# Nanobody variants against a glutaredoxin domain-containing protein

The target is a glutaredoxin domain-containing protein from Bacillaceae. The site spans a helix with several acidic side chains, the strands beside it and nearby loops.

Target sequence: MRHRNVEVFISDNCKQSEQVMDQLDKWNISYSVKNITNSPAVLKEMQAHSVYSTPLVLVNGEKVHGFQKNKLQQMLGLINRMHSSRTQFSY

Starting nanobody sequence: QLQLVESGGGLVQAGGSMRLSCAASRNIRYNWMGWHRQAPGKQRELVAKIVGTYISYADSVKGRFTISRDNTKNTVYLQMNSLKVEDTAVYYCAAREDTDQETYWGQGTQVTVSS

Here is the predicted structure of the unmutated complex.
């Protein structure tokens, strides 16, 4: 059972926010979205992670700031490369 | 709990148009909202999403389908133009909550495109 809690902090008119969401959709990854635009509470929640610009992705609570495709792929267990798969599926 | 009710499906000739509606039981302004479809014998696929100001489409429907939202009615629409027989499917409205990873689904509406 692969349980992934993926939260994405976005803002309006942010190209990298769009890129994160589009890539997660292509990977068929469920995620929740929190938009900081027009929401001071959401902005403060993001800043509590010491991140001051969108996007912020939380994968099981671990942060990825900006659109970092390779890092997201590794954290989500989507890597086909041998060295990336050794930690979860080796024996 | 968020409830979604689809309407607008039915039978349409190829090349025709149809508009689907999805009414939500509460504010969906900032939610991930999407339309999925499932054709017989195929897996459910995402065809369009709207999240705030962000909109994207599956390649198979780009230029023909338009997703939109009316926040005053908590309703998401899917305008489907230039319909093809391959668009025949059950169409589902979907939403995701801010606080959990669950996807909430409507009951689906059948769209049948005849040649």
């Amino acid at each position: 059972m692969r349980h992934r809690n993926v939260e994405v902090f976005i803002s309006d008119n942010c190209k990298q926010s769009e890129q994160v969401m589009d890539q997660l959709d292509k990977w068929n990854i469920s995620y929740s979205v929190k938009n900081i635009t027009n929401s001071p509470a959401v902005l403060k929640e993001m800043q509590a992670h010491s991140v001051y610009s969108t996007p912020l992705v939380l994968v099981n609570g671990e942060k990825v700031h900006g659109f970092q495709k390779n890092k997201l792929q590794q954290m989500l267990g989507l890597i086909n490369r041998m060295h990336s798969s050794r930690t979860q599926f080796s024996y | 709990q968020l409830q979604l009710v689809e309407s607008g499906g039915g039978l349409v000739q190829a090349g025709g148009s149809m508009r689907l509606s999805c009414a939500a039981s509460r504010n969906i302004r900032y939610n991930w909202m999407g339309w999925h479809r499932q054709a017989p014998g195929k897996q459910r696929e995402l065809v369009a999403k709207i999240v705030g100001t962000y909109i994207s489409y599956a390649d198979s429907v780009k230029g023909r389908f338009t997703i939109s939202r009316d926040n005053t009615k908590n309703t998401v629409y899917l305008q489907m133009n230039s319909l093809k027989v391959e668009d025949t499917a059950v169409y589902y409205c979907a939403a995701r909550e801010d606080t959990d990873q669950e996807t909430y689904w409507g009951q689906g509406t059948q769209v049948t495109v005849s040649s």

All structures and outcomes here are computed rather than measured, so real binding may differ. Each design is built on and compared with the template, meaning the best design so far. Numbering is sequential along each chain and follows no antibody scheme. Residues belong to the nanobody unless marked as the target's.

## The CDR loops across the site

Q: Tyr54 in CDR2 lies against target Ile10, Cys14, Glu18 and Met21, and Gln101 in CDR3 against target Asn5, Val6 and Tyr31. What happens to binding with Tyr54Val/Gln101Leu?

A: Binding is predicted to deteriorate sharply, and no reliable pose emerges. Both old side chains hydrogen-bond to the target's backbone, which neither replacement side chain can do, so either edit could be responsible.

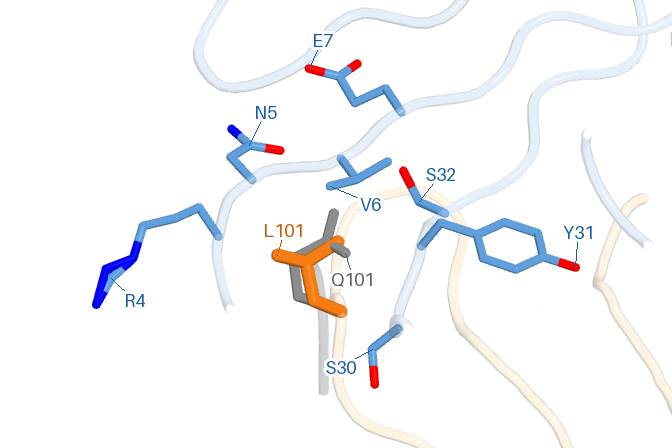
Gln101Leu near target Asn5, Val6 and Tyr31, with the old side chain gray, the new one orange and target residues blue. Throughout, dashed lines are the polar contacts of just the one model drawn; a bond that most other predictions lack is treated as absent in the text.

Q: Tyr30 in CDR1 has no lasting target contact, and Glu97 in CDR3 only grazes target Ser32. Might Tyr30His/Glu97Thr bind more poorly?

A: No, predicted binding is similar, and the template stays. His30 also lacks a steady partner, Thr97 brushes target Ser32 and Val33, and Asp98 loses its backbone hydrogen bond to target Ser32. Both edited side chains seem peripheral.

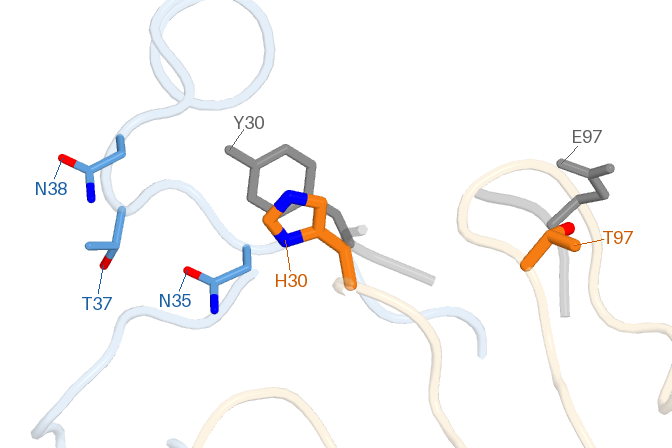
Tyr30His/Glu97Thr, shown with target Asn35, Thr37 and Asn38.

## The acidic helix and neighbouring loops

Q: Lys49 in CDR2 forms salt bridges with target Asp22 and Asp25. Is Lys49Tyr an improvement?

A: No, a large regression is predicted. The nanobody cannot be placed with confidence, probably because a neutral ring cannot replace a positive charge between the aspartates.

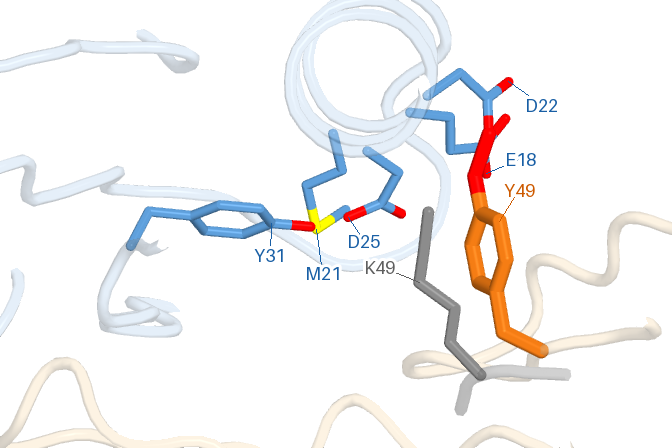
Lys49Tyr beside target Asp22, Asp25 and Tyr31.

Q: Arg96 in CDR3 rests against target Ser30. Tighter or looser binding after Arg96His?

A: Looser, by prediction, with an uncertain pose. Histidine is shorter and mostly uncharged, and may not reach this target loop as arginine does.

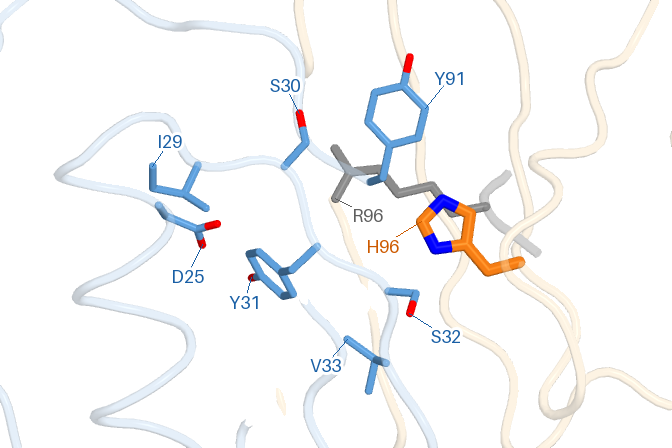
Arg96His near target Ile29, Ser30 and Tyr31.

Q: Does Lys49Met, which replaces the partner of target Asp22 and Asp25, damage the interface?

A: Yes, binding is expected to suffer greatly, and no dependable pose is found. Methionine resembles lysine in shape and flexibility, so this result and the tyrosine result together point to charge as the important feature.

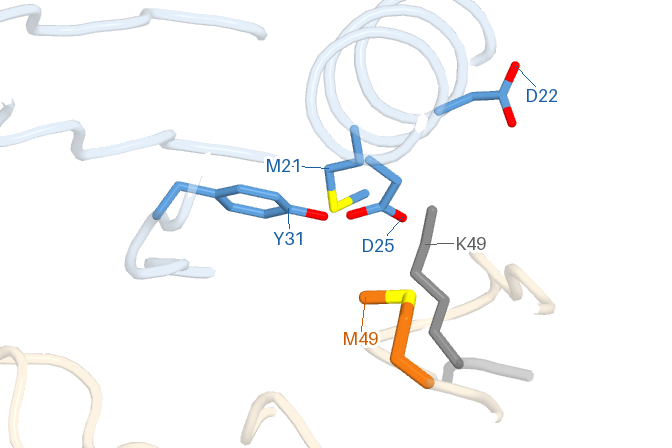
Lys49Met beside target Met21, Asp22 and Asp25.

Q: Val51 in CDR2 touches target Met21 and Val33, while Tyr54 covers the adjoining patch around target Ile10. What consequence does Val51Met/Tyr54Ser have?

A: Computed binding becomes much weaker, and the new contacts are unresolved. Serine gives up the ring's broad surface and methionine may crowd its neighbours, but their effects cannot be separated.

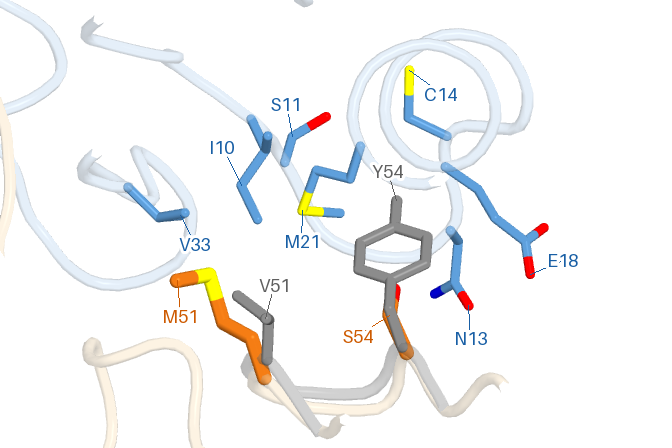
Val51Met/Tyr54Ser laid onto the template's pose, with target Ile10, Met21 and Val33.

Q: Besides packing its ring, Tyr54 hydrogen-bonds to the backbone of target Ser11 and Cys14. What happens with Tyr54Val alone?

A: Predicted binding deteriorates, without a settled pose. Valine is hydrophobic but lacks the reach and hydroxyl that this patch probably needs. The drop is smaller than with Tyr54Val/Gln101Leu, suggesting that Leu101 adds its own cost.

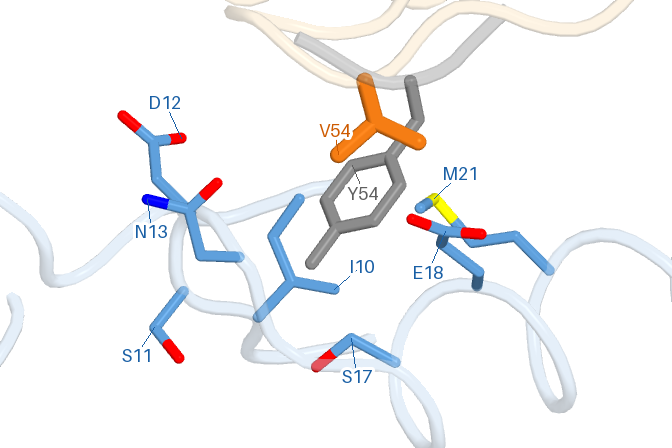
Tyr54Val near target Ile10, Ser11, Glu18 and Met21.

## CDR3 and the target strand

Q: Thr103 makes only glancing contact with target Ser30. Might Thr103Tyr bind more poorly?

A: Yes, poorer binding is expected. No trustworthy pose shows why, though a large ring may fit badly beside this target loop.

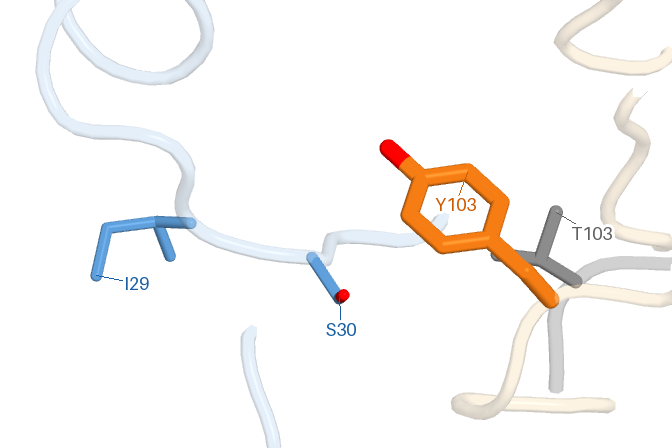
Thr103Tyr beside target Ile29 and Ser30.

Q: Gln101 touches target Asn5, Val6 and Tyr31 and hydrogen-bonds to the backbone of that valine. Is Gln101Pro an improvement?

A: Yes, an improvement is predicted, and this design becomes the template. Pro101 sits against target Tyr31, and its backbone hydrogen-bonds to target Ser30. Proline restricts backbone rotation and may hold CDR3 in a shape worth more than glutamine's lost bond.

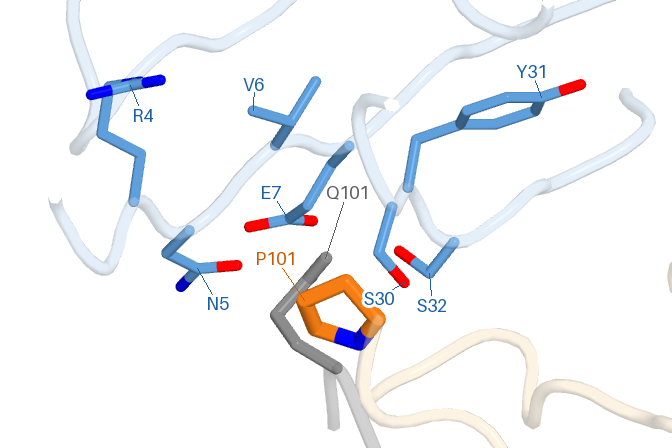
Gln101Pro among target Asn5, Val6, Ser30 and Tyr31.

Q: Tyr30 has no steady partner, while the backbone of Asp98 hydrogen-bonds to target Ser32. Tighter or looser after Tyr30Phe/Asp98Glu?

A: Tighter, as modelled, and both edits join Pro101 in the template. Glu98 keeps the backbone bond and reaches target Lys34, while Asn31 gains a hydrogen bond to the backbone of target Val33. Phe30 makes no lasting contact. The longer acidic side chain may suit the lysine, but neither edit is tested alone.

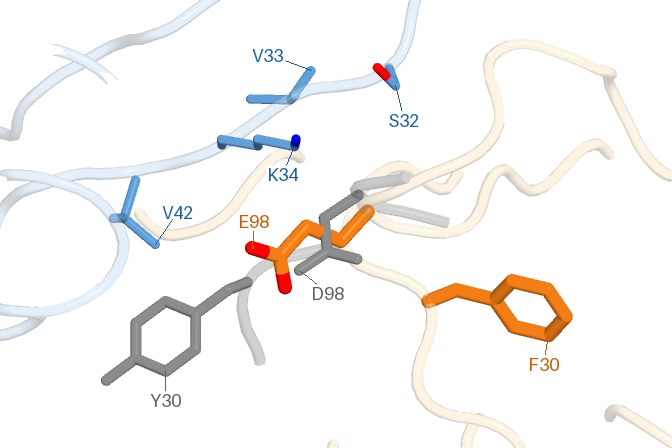
Tyr30Phe/Asp98Glu, shown with target Ser32, Val33 and Lys34.

Q: Pro101 now nestles against target Asn5, Tyr31 and Ser32, keeping its backbone bond to target Ser30. Does Pro101Leu damage the interface?

A: Yes, predicted binding suffers badly, and the pose becomes uncertain. Leucine is also nonpolar, so proline's advantage probably lies in its compact shape and constrained backbone.

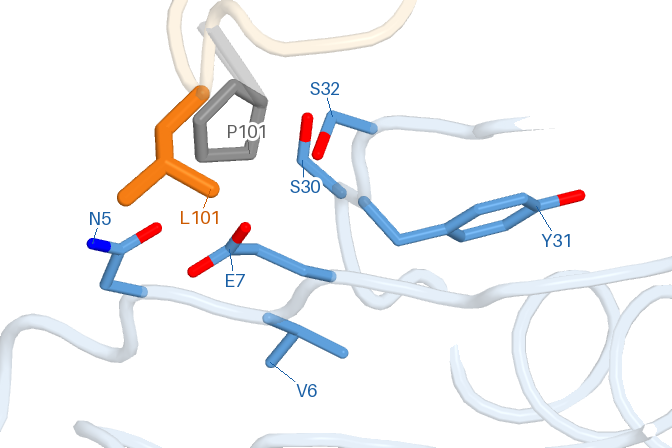
Pro101Leu laid onto the template's pose, with target Asn5, Ser30, Tyr31 and Ser32.

## The CDR2 and CDR3 contact patches

Q: Thr53 skims target Asp12, and Tyr54 hydrogen-bonds to the backbone of target Ser11, Asn13 and Cys14. What consequence does Thr53Tyr/Tyr54Lys have?

A: Binding is expected to become much weaker, with no clear pose. A tyrosine next door apparently cannot stand in for Tyr54, although its bulk could also be harmful in itself.

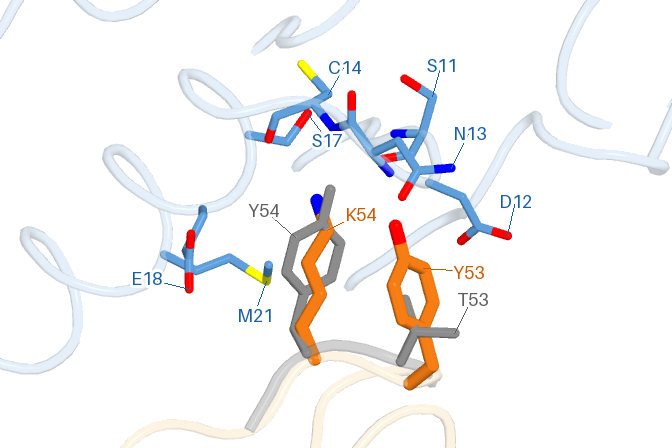
Thr53Tyr/Tyr54Lys laid onto the template's pose, with target Asp12, Cys14 and Glu18.

Q: Glu98 leans on target Lys34 and bonds through its backbone to target Ser32. What happens to binding with Glu98Pro?

A: Predicted binding improves greatly, and Pro98 enters the template. The backbone bond remains, while the lysine contact and the bond from Asn31 to target Val33 disappear. The contacts do not explain the gain; proline may preset the loop for pairing with the target strand.

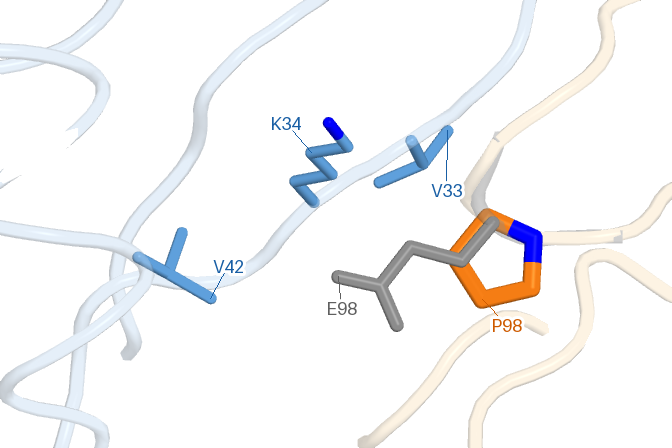
Glu98Pro near target Val33, Lys34 and Val42.

Q: Pro98 holds the backbone bond to target Ser32, and Thr103 now hydrogen-bonds to target Ser30. Might Pro98Gln/Thr103Trp bind more poorly?

A: Yes, far poorer binding is expected. In a different pose, Gln98 touches target Lys34, Asn35 and Val42 and hydrogen-bonds to target Ser39 and the backbone of target Asn35, while Trp103 meets target Tyr91. A looser loop, added bulk or both may disfavor the earlier arrangement.

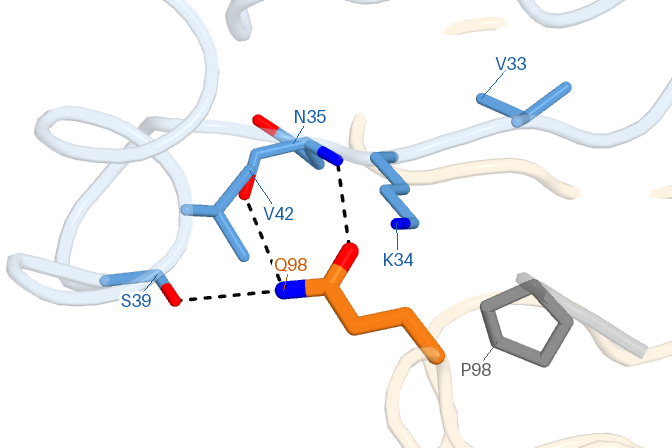
Pro98Gln among target Lys34, Asn35, Ser39 and Val42.

Q: Asp100 in CDR3 hardly meets target Ser32. Is Asp100Leu an improvement?

A: No, the prediction is a large regression. Leu100 makes the same faint contact, so the contacts offer no explanation. Aspartate often stabilizes turns and may support the loop's shape here.

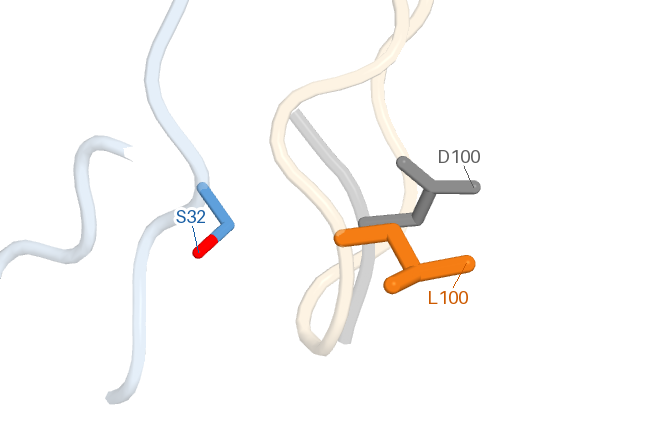
Asp100Leu beside target Ser32.

Q: Pro98 and Pro101 make backbone hydrogen bonds to target Ser32 and Ser30, respectively. Tighter or looser after Pro98Leu/Pro101Leu?

A: Much looser, by prediction, and the pose shifts. Leu98 touches target Ser32 without the bond, and Leu101 has no steady contact. Trp32 trades its hydrogen bond with target Tyr31 for one with target Asp25, while Asn31 and Lys49 gain bonds to that tyrosine. Val51 leaves target Met21, and Tyr54 loses its bond to target Ser11. The shape of CDR3 thus seems to help position the other loops.

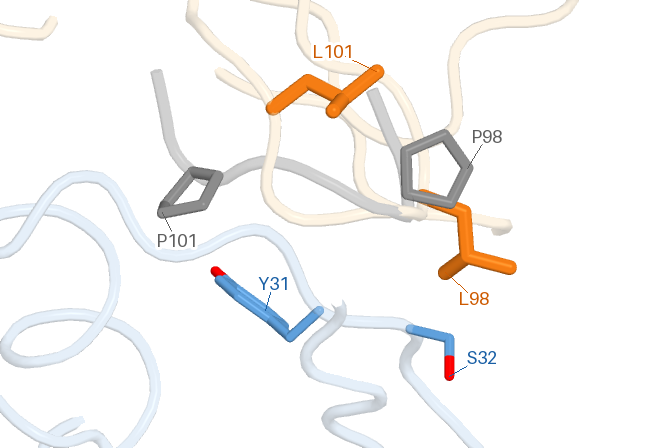
Pro98Leu/Pro101Leu near target Tyr31 and Ser32, with the template laid onto the new pose.

Q: Tyr54 lies against target Ile10, Glu18 and Met21, while Thr99 lightly brushes target Ser32 and Lys34. Does Tyr54Asp/Thr99Asp damage the interface?

A: Yes, modelled binding suffers severely, leaving no credible pose. Asp54 removes the ring and may be repelled by target Glu18. The share due to Asp99 is unknown.

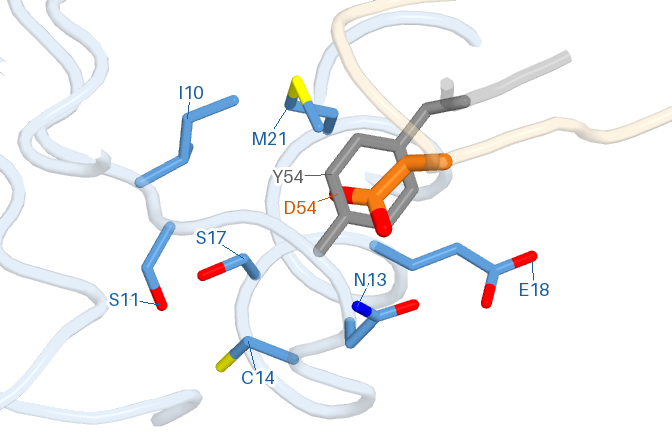
Tyr54Asp near target Ile10, Cys14, Glu18 and Met21.

## The whole interface

The best design in this series carries Tyr30Phe/Asp98Pro/Gln101Pro. It is predicted to bind far better than the start, and its interface is modelled with confidence.

Final nanobody sequence: QLQLVESGGGLVQAGGSMRLSCAASRNIRFNWMGWHRQAPGKQRELVAKIVGTYISYADSVKGRFTISRDNTKNTVYLQMNSLKVEDTAVYYCAAREPTDPETYWGQGTQVTVSS

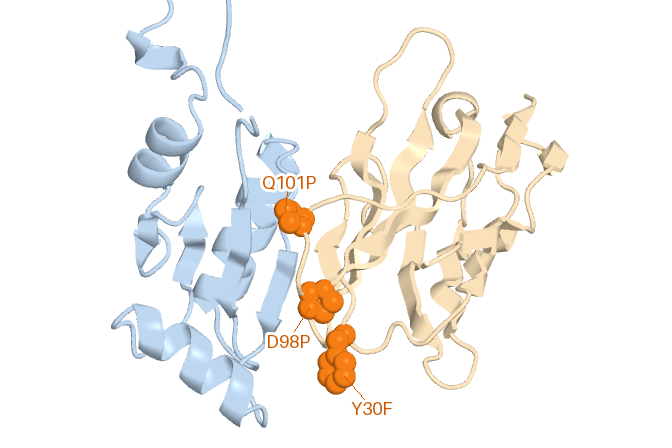
The final complex, with the target pale blue, the nanobody pale orange and the side chains changed by Tyr30Phe/Asp98Pro/Gln101Pro as orange spheres.

At the target's helix, the predictions favor a positive charge at nanobody position 49, where lysine pairs with target Asp22 and Asp25. They favor tyrosine at 54, with its ring against target Ile10, Glu18 and Met21 and hydrogen bonds to the adjoining loop. Val51 and framework Leu46 add packing, Ser56 bonds to target Asp22, and Trp32 engages target Tyr31, though none of these is tested alone.

Along target Ser30 to Ser32, the predictions favor prolines at nanobody positions 98 and 101, which make backbone hydrogen bonds. They also favor the long, polar Arg96, the small Thr103 and, despite its slight contact, Asp100. They disfavor neutral replacements for Lys49, loss of the Tyr54 ring, histidine at 96, leucine at 100 or 101, and bulky aromatics at 103.